Designing a nanobody against a hemerythrin-like protein

Our target is a hemerythrin-like domain-containing protein from Pseudomonadota: MLSYDELHAQNDHITELTNTLRLLLTDRLLCDSHITAELFCRYVDAVKEHLEITDKKLYTQMLTSADQQVTTVANRFMGGSKEIKRIFNDFVKKWCNMKKQQLMVADYEEFARITDGMFDMVLDRIQDEVEHLYPMLRKVRGDDKYAA

Our binder, numbered sequentially rather than by an antibody scheme, starts as this nanobody: QVQLVESGGGLVQAGGSLRLSCAVSGRISSDSVIGWFRQAPGKEREFVATISVRNDFALYADSVKGRFTISRDTAKNMVFLQMNSLKIEDTALYYCAVLPRRFGIYFLPSEEYDYWGQGTQVTVSS

A model of the two together, with the target as the first chain:
């Protein structure tokens, strides 16, 4: 069973990678470095793994609820997970060789703009999970009785 | 309740520009998304652009990227769509819509949006 502490640890890790990568990508020379490429590939993997694990382990209990509000929330978070995965897959096809841990940045300004948008999207997703998904999941599981 | 009123539509020559406005009244939250959709005759309503109320993060349909810009004026509770380099295929009825609680989703079919304006017609001529 995936714990809330494990979910928050994943979110913290993704946030740390995001903050580090934003700094590295402001400098064209650092953007071209192997270290930046390696960290970017780790970021992509961390985001996709988080979404895959949560898709596997979090929504099943919510989707079997008799409460339509719970199933709507679950379906929307799952839909957003599919959207983020699609965007990341398209990005990897254009800009990355994940096997060699290389970035193929032909147009730095376009790359920086697209990655900045992806960073914002993922951080926004993490905030939505903390503010809306985890409280609903706690209610469905009966875990919120420790808070009362 | 949320009410939406679009304005700024009209007739414009190809290559021209037009700015659509959407006045939003009623309660929206930081979890809301405000979007522009369009519907040409004989076609289904299609996504154009969205803006997140939380942080003004914007997403665009591929067909309008680089030409259209969505923005907000939070003081006036207005949403704008700046349309540049207009093409004949941009001709459509343009709608403003609100999704009050997106719960982690950005690209929803139009059926999932709760509140809609009446639409404003944009016609692009050669």
């Amino acid at each position: 069973m995936l714990s809330y502490d494990e979910l928050h640890a994943q979110n913290d890790h993704i946030t740390e990678l995001t903050n580090t990568l934003r700094l590295l990508l402001t400098d064209r020379l650092l953007c071209d470095s192997h270290i930046t490429a390696e960290l970017f590939c780790r970021y992509v993997d961390a985001v996709k793994e988080h979404l895959e694990i949560t898709d596997k382990k979090l929504y099943t209990q919510m989707l079997t609820s008799a409460d339509q509000q719970v199933t709507t929330v679950a379906n929307r978070f799952m839909g957003g997970s599919k959207e983020i995965k699609r965007i990341f897959n398209d990005f990897v096809k254009k800009w990355c060789n994940m096997k060699k841990q290389q970035l193929m940045v032909a147009d730095y300004e376009e790359f920086a703009r697209i990655t900045d948008g992806m960073f914002d999207m993922v951080l926004d997703r993490i905030q939505d999970e903390v503010e809306h998904l985890y409280p609903m999941l706690r209610k469905v599981r009966g875990d919120d009785k420790y808070a009362a | 309740q949320v009410q939406l009123v679009e304005s700024g539509g009209g007739l414009v020559q190809a290559g021209g520009s037009l700015r659509l406005s959407c006045a939003v009244s009623g309660r929206i939250s930081s979890d809301s998304v405000i979007g522009w959709f369009r519907q040409a005759p004989g076609k289904e309503r299609e996504f154009v652009a969205t803006i997140s109320v939380r942080n003004d993060f914007a997403l665009y349909a591929d067909s309008v990227k680089g030409r259209f810009t969505i923005s907000r004026d939070t003081a006036k509770n207005m949403v704008f769509l700046q349309m540049n380099s207009l093409k004949i295929e941009d001709t459509a009825l343009y709608y403003c819509a609100v999704l009050p609680r997106r719960f982690g989703i950005y690209f929803l079919p139009s059926e999932e949006y709760d509140y809609w304006g009446q639409g404003t017609q944009v016609t692009v001529s050669s």

Every structure and binding effect I describe is a computational prediction, and none has been measured at the bench.

Round 1. We begin with F103H and Y106W, both in the binder's CDR3 loop. Against the parent sequence, meaning our best design so far, this variant roughly ties on predicted affinity. Phe103 rests against the target's Val73, Arg76, Phe77 and His132, whereas histidine only grazes target Asp128. Trp106 keeps tyrosine's contact with target Met121 but drops its hydrogen bonds to Glu83 and Asp124. The binder shifts, and its Arg54 finds new salt bridges with target Asp116 and Asp120, which may offset the losses. We keep the starting sequence.

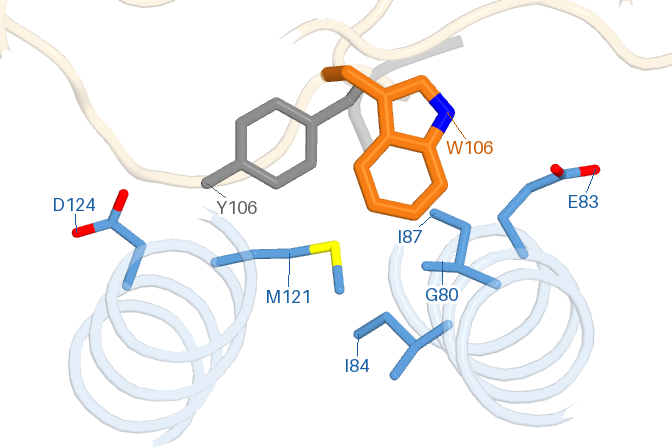
Y106W, with the old side chain gray, the new one orange, and target residues including Glu83, Met121 and Asp124 blue. The close-ups each come from a single predicted structure, whose polar contacts are dashed; a bond that most other predictions lack is treated as absent in the text.

Round 2. Next come D31E in CDR1 and G104N in CDR3. The way I see it, the pair is a predicted loss for binding. The parent's Asp31 touches target His132, while Gly104 skims Phe77, Arg125 and Asp128. The variant cannot be placed reliably, so I can only suspect that asparagine is too large for the space glycine occupies.

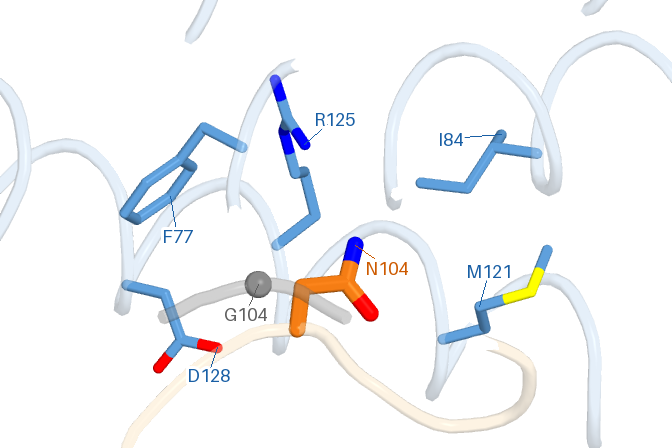
G104N among the target's Phe77, Arg125 and Asp128.

Round 3. Here's my read on N55D in CDR2 with F107S in CDR3: probably a loss in modelled affinity. The parent's Asn55 brushes target Asp124, and Phe107 leans on Glu83 while hydrogen-bonding to it through the binder's backbone. No dependable arrangement emerges for the variant. A new negative charge beside Asp124 could be repelled, though the serine may also contribute.

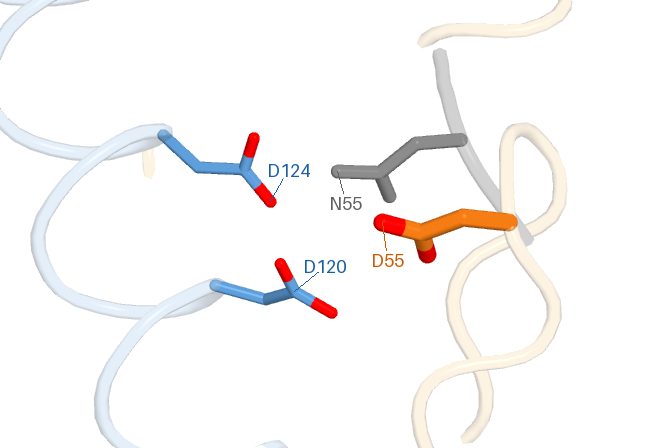
N55D beside the target's Asp120 and Asp124.

Round 4. Now we look at D31F with F107H. The predicted call is that they reduce binding. A bulky ring replaces the binder's acid near target Asp128 and His132, and a more polar ring replaces the one against Glu83. Removing a like-charge pairing sounds helpful, but the modelled complex is too uncertain to tell us why this combination suffers.

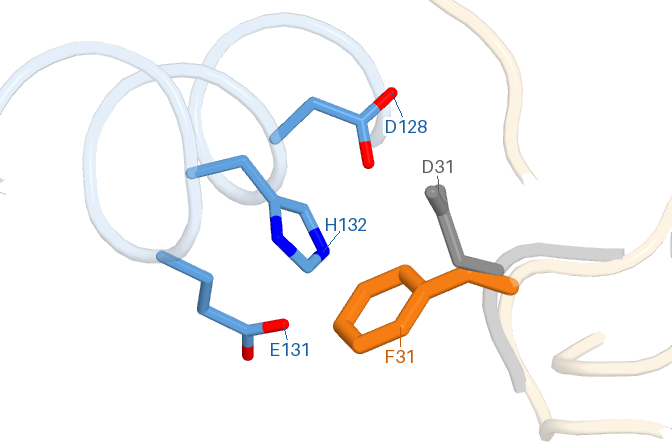
D31F, overlaid on the parent's pose, near the target's Asp128, Glu131 and His132.

Round 5. Per the model, binding after the CDR3 mutations I105V and F107N moves sharply upward. Ile105 lies across the target's Arg76, Gly79 and Gly80, and the shorter valine retains only Arg76. Asn107 gives up the ring's packing against target Glu83 but keeps the backbone hydrogen bond. Elsewhere, the binder's Asp31 and Ser52 gain hydrogen bonds to target His132 and Asp124, respectively. My inference is that these particular side chains let the other loops settle better. This variant becomes the parent sequence.

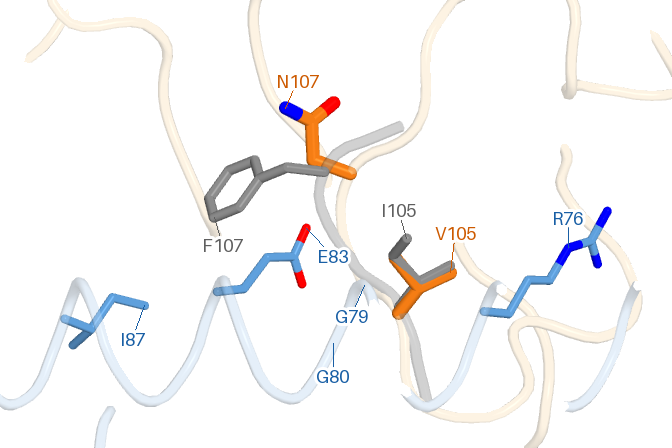
I105V and F107N with the target's Arg76, Gly79, Gly80 and Glu83.

Round 6. Against the parent sequence, the variant with N55T and Y106M wins on predicted affinity. Asn55 hydrogen-bonds to the backbone of target Asp120; threonine, offering both a methyl and a hydroxyl, nestles against Asp120 and Asp124 and hydrogen-bonds to the latter. Met106 surrenders tyrosine's contacts with Asp124 while keeping its backbone bond to Glu83, so Thr55 may be taking over part of tyrosine's job. The binder's Glu112 also gains a salt bridge with target Arg76. We carry both mutations forward.

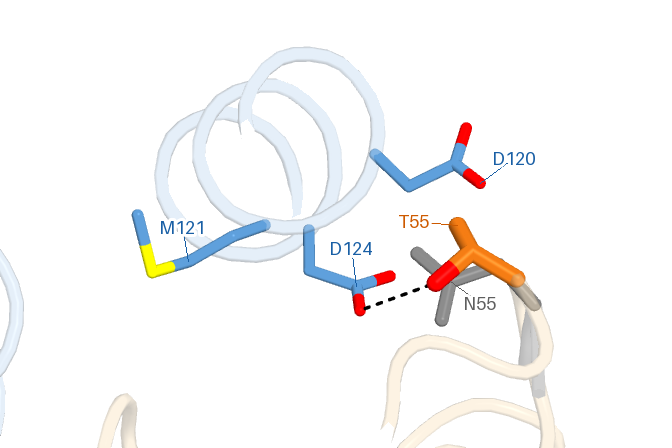
N55T alongside the target's Asp120, Met121 and Asp124.

Round 7. Take D31N with L59D in CDR2. As I see it, this is a large predicted loss for binding. In the parent, Asp31 hydrogen-bonds to target His132, and Leu59 lightly meets Glu83 and Ile87. The variant has no trustworthy placement. An aspartate near Glu83 may be repelled, and neutral asparagine may be a poorer partner for His132.

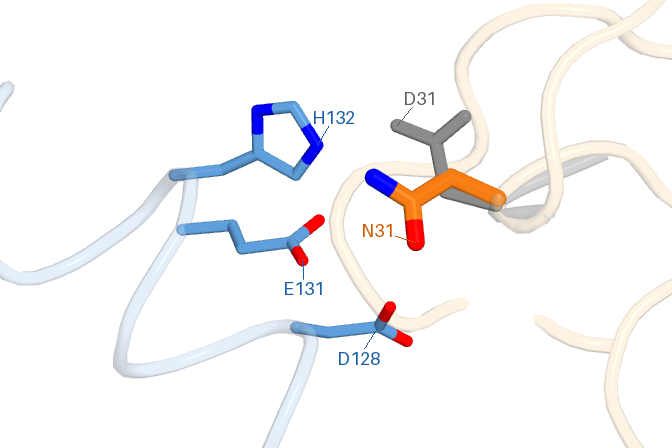
D31N, superimposed on the parent's pose, with the target's Asp128, Glu131 and His132.

Round 8. My read on R101Q with G104L, both in CDR3, is probably a steep loss in computed affinity. The parent uses its backbone at both positions, bonding Arg101 to target Arg76 and Gly104 to Asp128; Arg101 also touches His132. The model cannot settle on a complex for the variant. With the backbone so close to the target, leucine plausibly has nowhere to go.

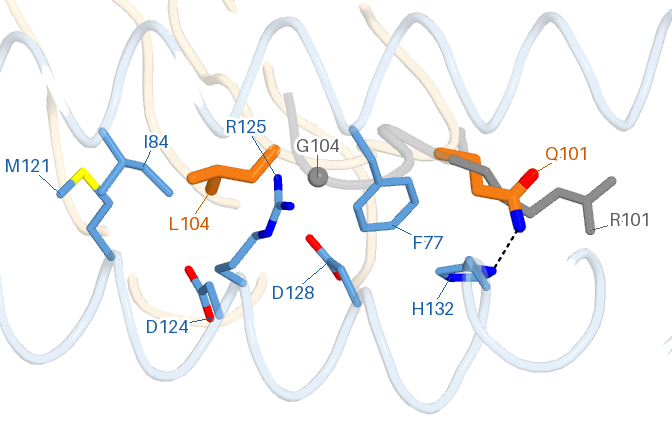
G104L and R101Q amid the target's Phe77, Arg125, Asp128 and His132.

Round 9. We turn to L99V and F103W in CDR3. The predicted call: much reduced binding. Position 99 only grazes target Arg76 with either side chain. Trp103 still meets the target's Arg76, Phe77 and His132, but loses phenylalanine's contact with Val73 and its backbone-to-backbone hydrogen bond with Phe77. The binder's Arg102 also stops packing against Asp128. I suspect the larger ring keeps the loop from seating fully.

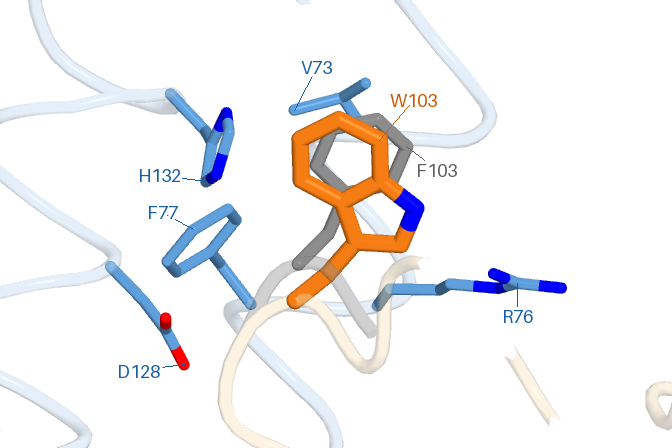
F103W with the target's Val73, Arg76, Phe77 and His132.

Round 10. According to the model, binding after S52Q in CDR2 and N107G moves neither clearly up nor down. Gln52 loses serine's hydrogen bond to target Asp124, while Gly107 keeps the backbone bond to Glu83, which needs no side chain. The binder shifts, bringing its Phe57 against target Met118 and its Leu59 against Ile87, perhaps in compensation. The parent sequence stays as it is.

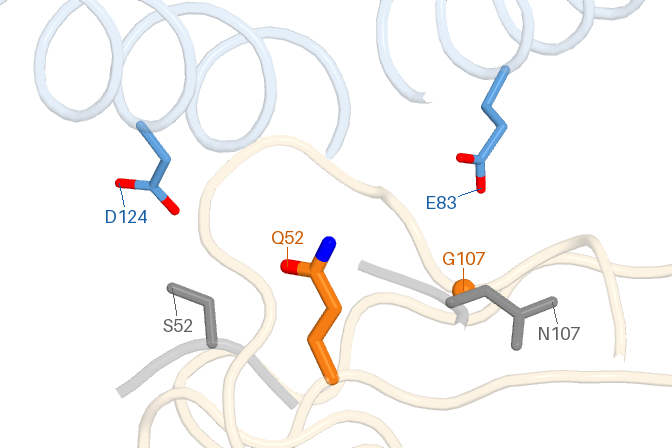
N107G and S52Q near the target's Glu83 and Asp124.

Round 11. Against the parent sequence, the CDR3 variant with R102K and L108F loses heavily on predicted affinity. Lys102 preserves arginine's salt bridges with target Asp124 and Asp128, but no longer packs against them. Phe108 touches target Arg76, just as leucine does. The binder also loses the Ser52 hydrogen bond to Asp124 and the Arg54 salt bridge with Glu131. Arginine's flat, broad tip may supply a fit that charge alone cannot, although Phe108 could share the blame.

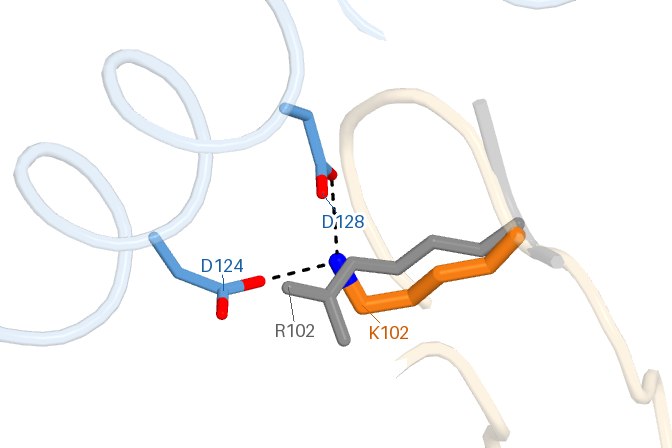
R102K beside the target's Asp124 and Asp128.

Round 12. To my eye, T55S with G104R is a major loss for modelled binding. Serine removes the methyl from Thr55, which sits against target Asp120 and Asp124. Arginine at 104 might seem a natural partner for target Asp128, but glycine already bonds to that acid through its backbone. With no reliable structure for the variant, crowding is only my best guess.

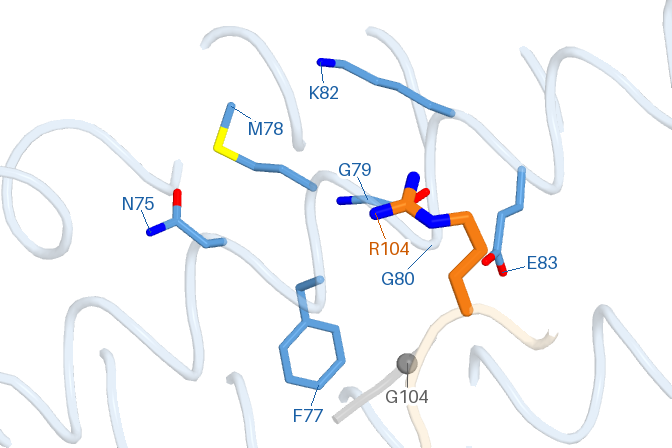
G104R, laid onto the parent's pose, among the target's Phe77, Gly79, Gly80 and Glu83.

Round 13. Here's how I read R54W in CDR2 with G104A: probably a large drop in predicted affinity. The parent's Arg54 forms salt bridges with target Asp124, Asp128 and Glu131, which uncharged tryptophan cannot make. Alanine adds just a methyl at 104, but where the loop runs very close to the target. Either could hurt, and the variant yields no convincing complex to inspect.

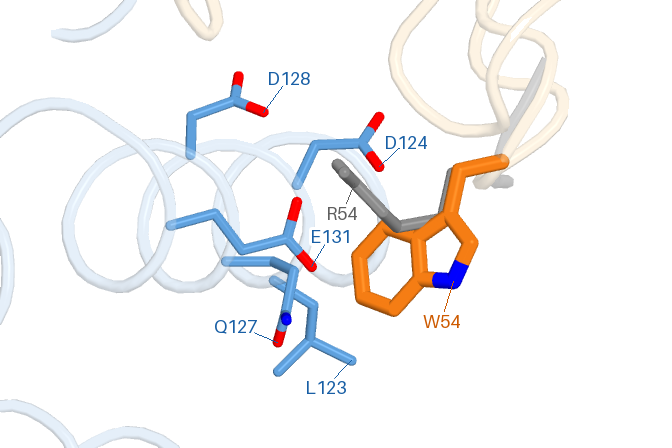
R54W, overlaid on the parent's pose, with the target's Asp124, Gln127, Asp128 and Glu131.

Round 14. Now consider R54K with F103L. The predicted call is that they enhance binding. Lys54 keeps the salt bridge with target Asp124 and hydrogen-bonds to Gln127, while giving up Asp128 and Glu131. Leu103 reproduces phenylalanine's contacts, including target Val73 and the backbone bond with Phe77. The binder's Asp31 and Ser52 lose their hydrogen bonds, but its Phe57 reaches target Ile87, Leu59 meets Glu83, and framework Asp62 forms a salt bridge with Arg86. That broader footprint may explain the gain. Both mutations enter the parent sequence.

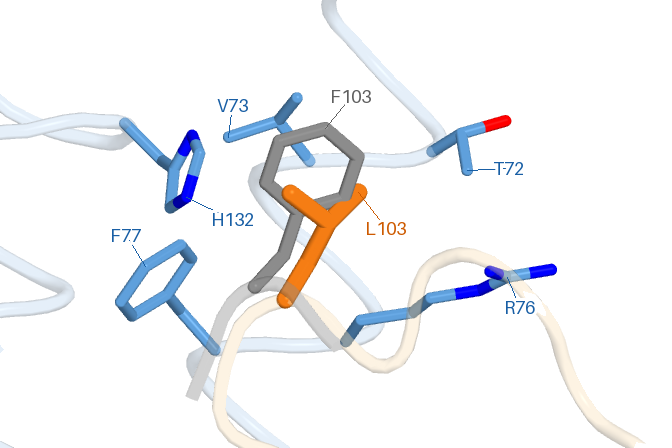
F103L among the target's Val73, Arg76, Phe77 and His132.

Round 15. Per the model, binding after P100L and L108F in CDR3 moves sharply downward. The parent's Pro100 has no lasting contact with the target, and Leu108 rests on target Arg76. The variant's placement is uncertain, so contacts cannot explain this. Proline may hold the loop in shape, or phenylalanine may fit poorly at 108, which would also agree with round 11.

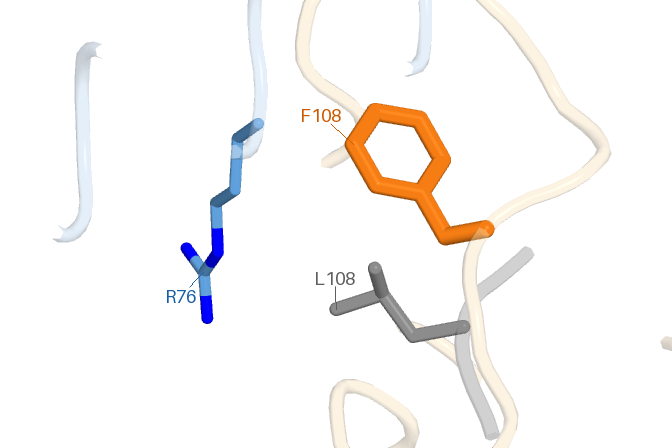
L108F next to the target's Arg76.

Round 16. Here we have I28T in CDR1 and N107F. Against the parent sequence, this variant loses badly on expected affinity and has no dependable placement. Ile28 makes no consistent target contact in the parent, while Asn107 bonds through its backbone to target Glu83. Restoring phenylalanine may undo part of round 5's benefit, but threonine could also disturb CDR1.

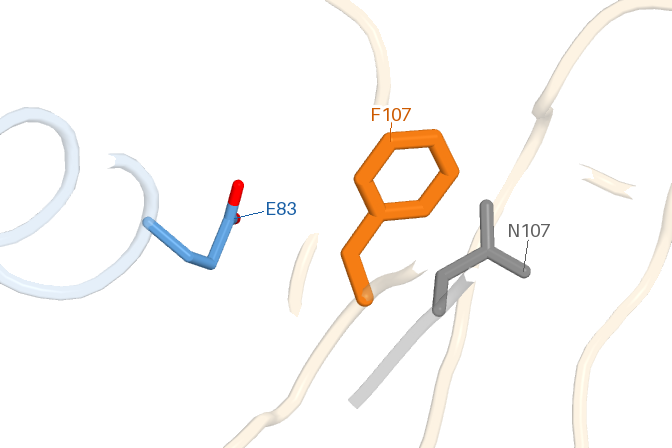
N107F next to the target's Glu83.

The best design overall comes from round 14. It carries R54K, N55T, F103L, I105V, Y106M and F107N, has a confidently modelled interface, and is predicted to bind far better than the start. Its sequence is: QVQLVESGGGLVQAGGSLRLSCAVSGRISSDSVIGWFRQAPGKEREFVATISVKTDFALYADSVKGRFTISRDTAKNMVFLQMNSLKIEDTALYYCAVLPRRLGVMNLPSEEYDYWGQGTQVTVSS

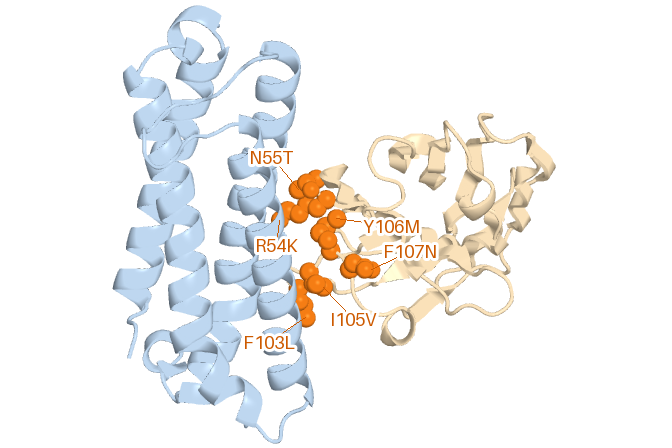
The whole final complex, with the target pale blue, the binder pale orange, and side chains that differ from the start as orange spheres.

So what does this helical surface want? Since mutations come in pairs, each single-position preference is an inference. Facing the target's acidic Asp124 and Asp128, the predictions favor positive charge on the binder: lysine or arginine at 54 and arginine at 102, with neutral threonine at 55. For the target patch of Val73, Arg76, Phe77 and His132, they favor a moderately sized hydrophobic residue at 103, leucine or phenylalanine. Binder Val105 and Leu108 cover target Arg76, while Phe57 covers Ile87, Gly117 and Met121.

The binder's backbone carries much of the rest, linking position 101 to target Arg76, 103 to Phe77, and 106 and 107 to Glu83. There the predictions favor methionine at 106 and a compact residue at 107, asparagine or glycine, though the serine variant shows that small size is no guarantee. They also favor keeping Gly104 and Asp31, since every variant replacing either fares worse. And they argue against new acids at 55 or 59, tryptophan at 54 or 103, and phenylalanine at 107 or 108.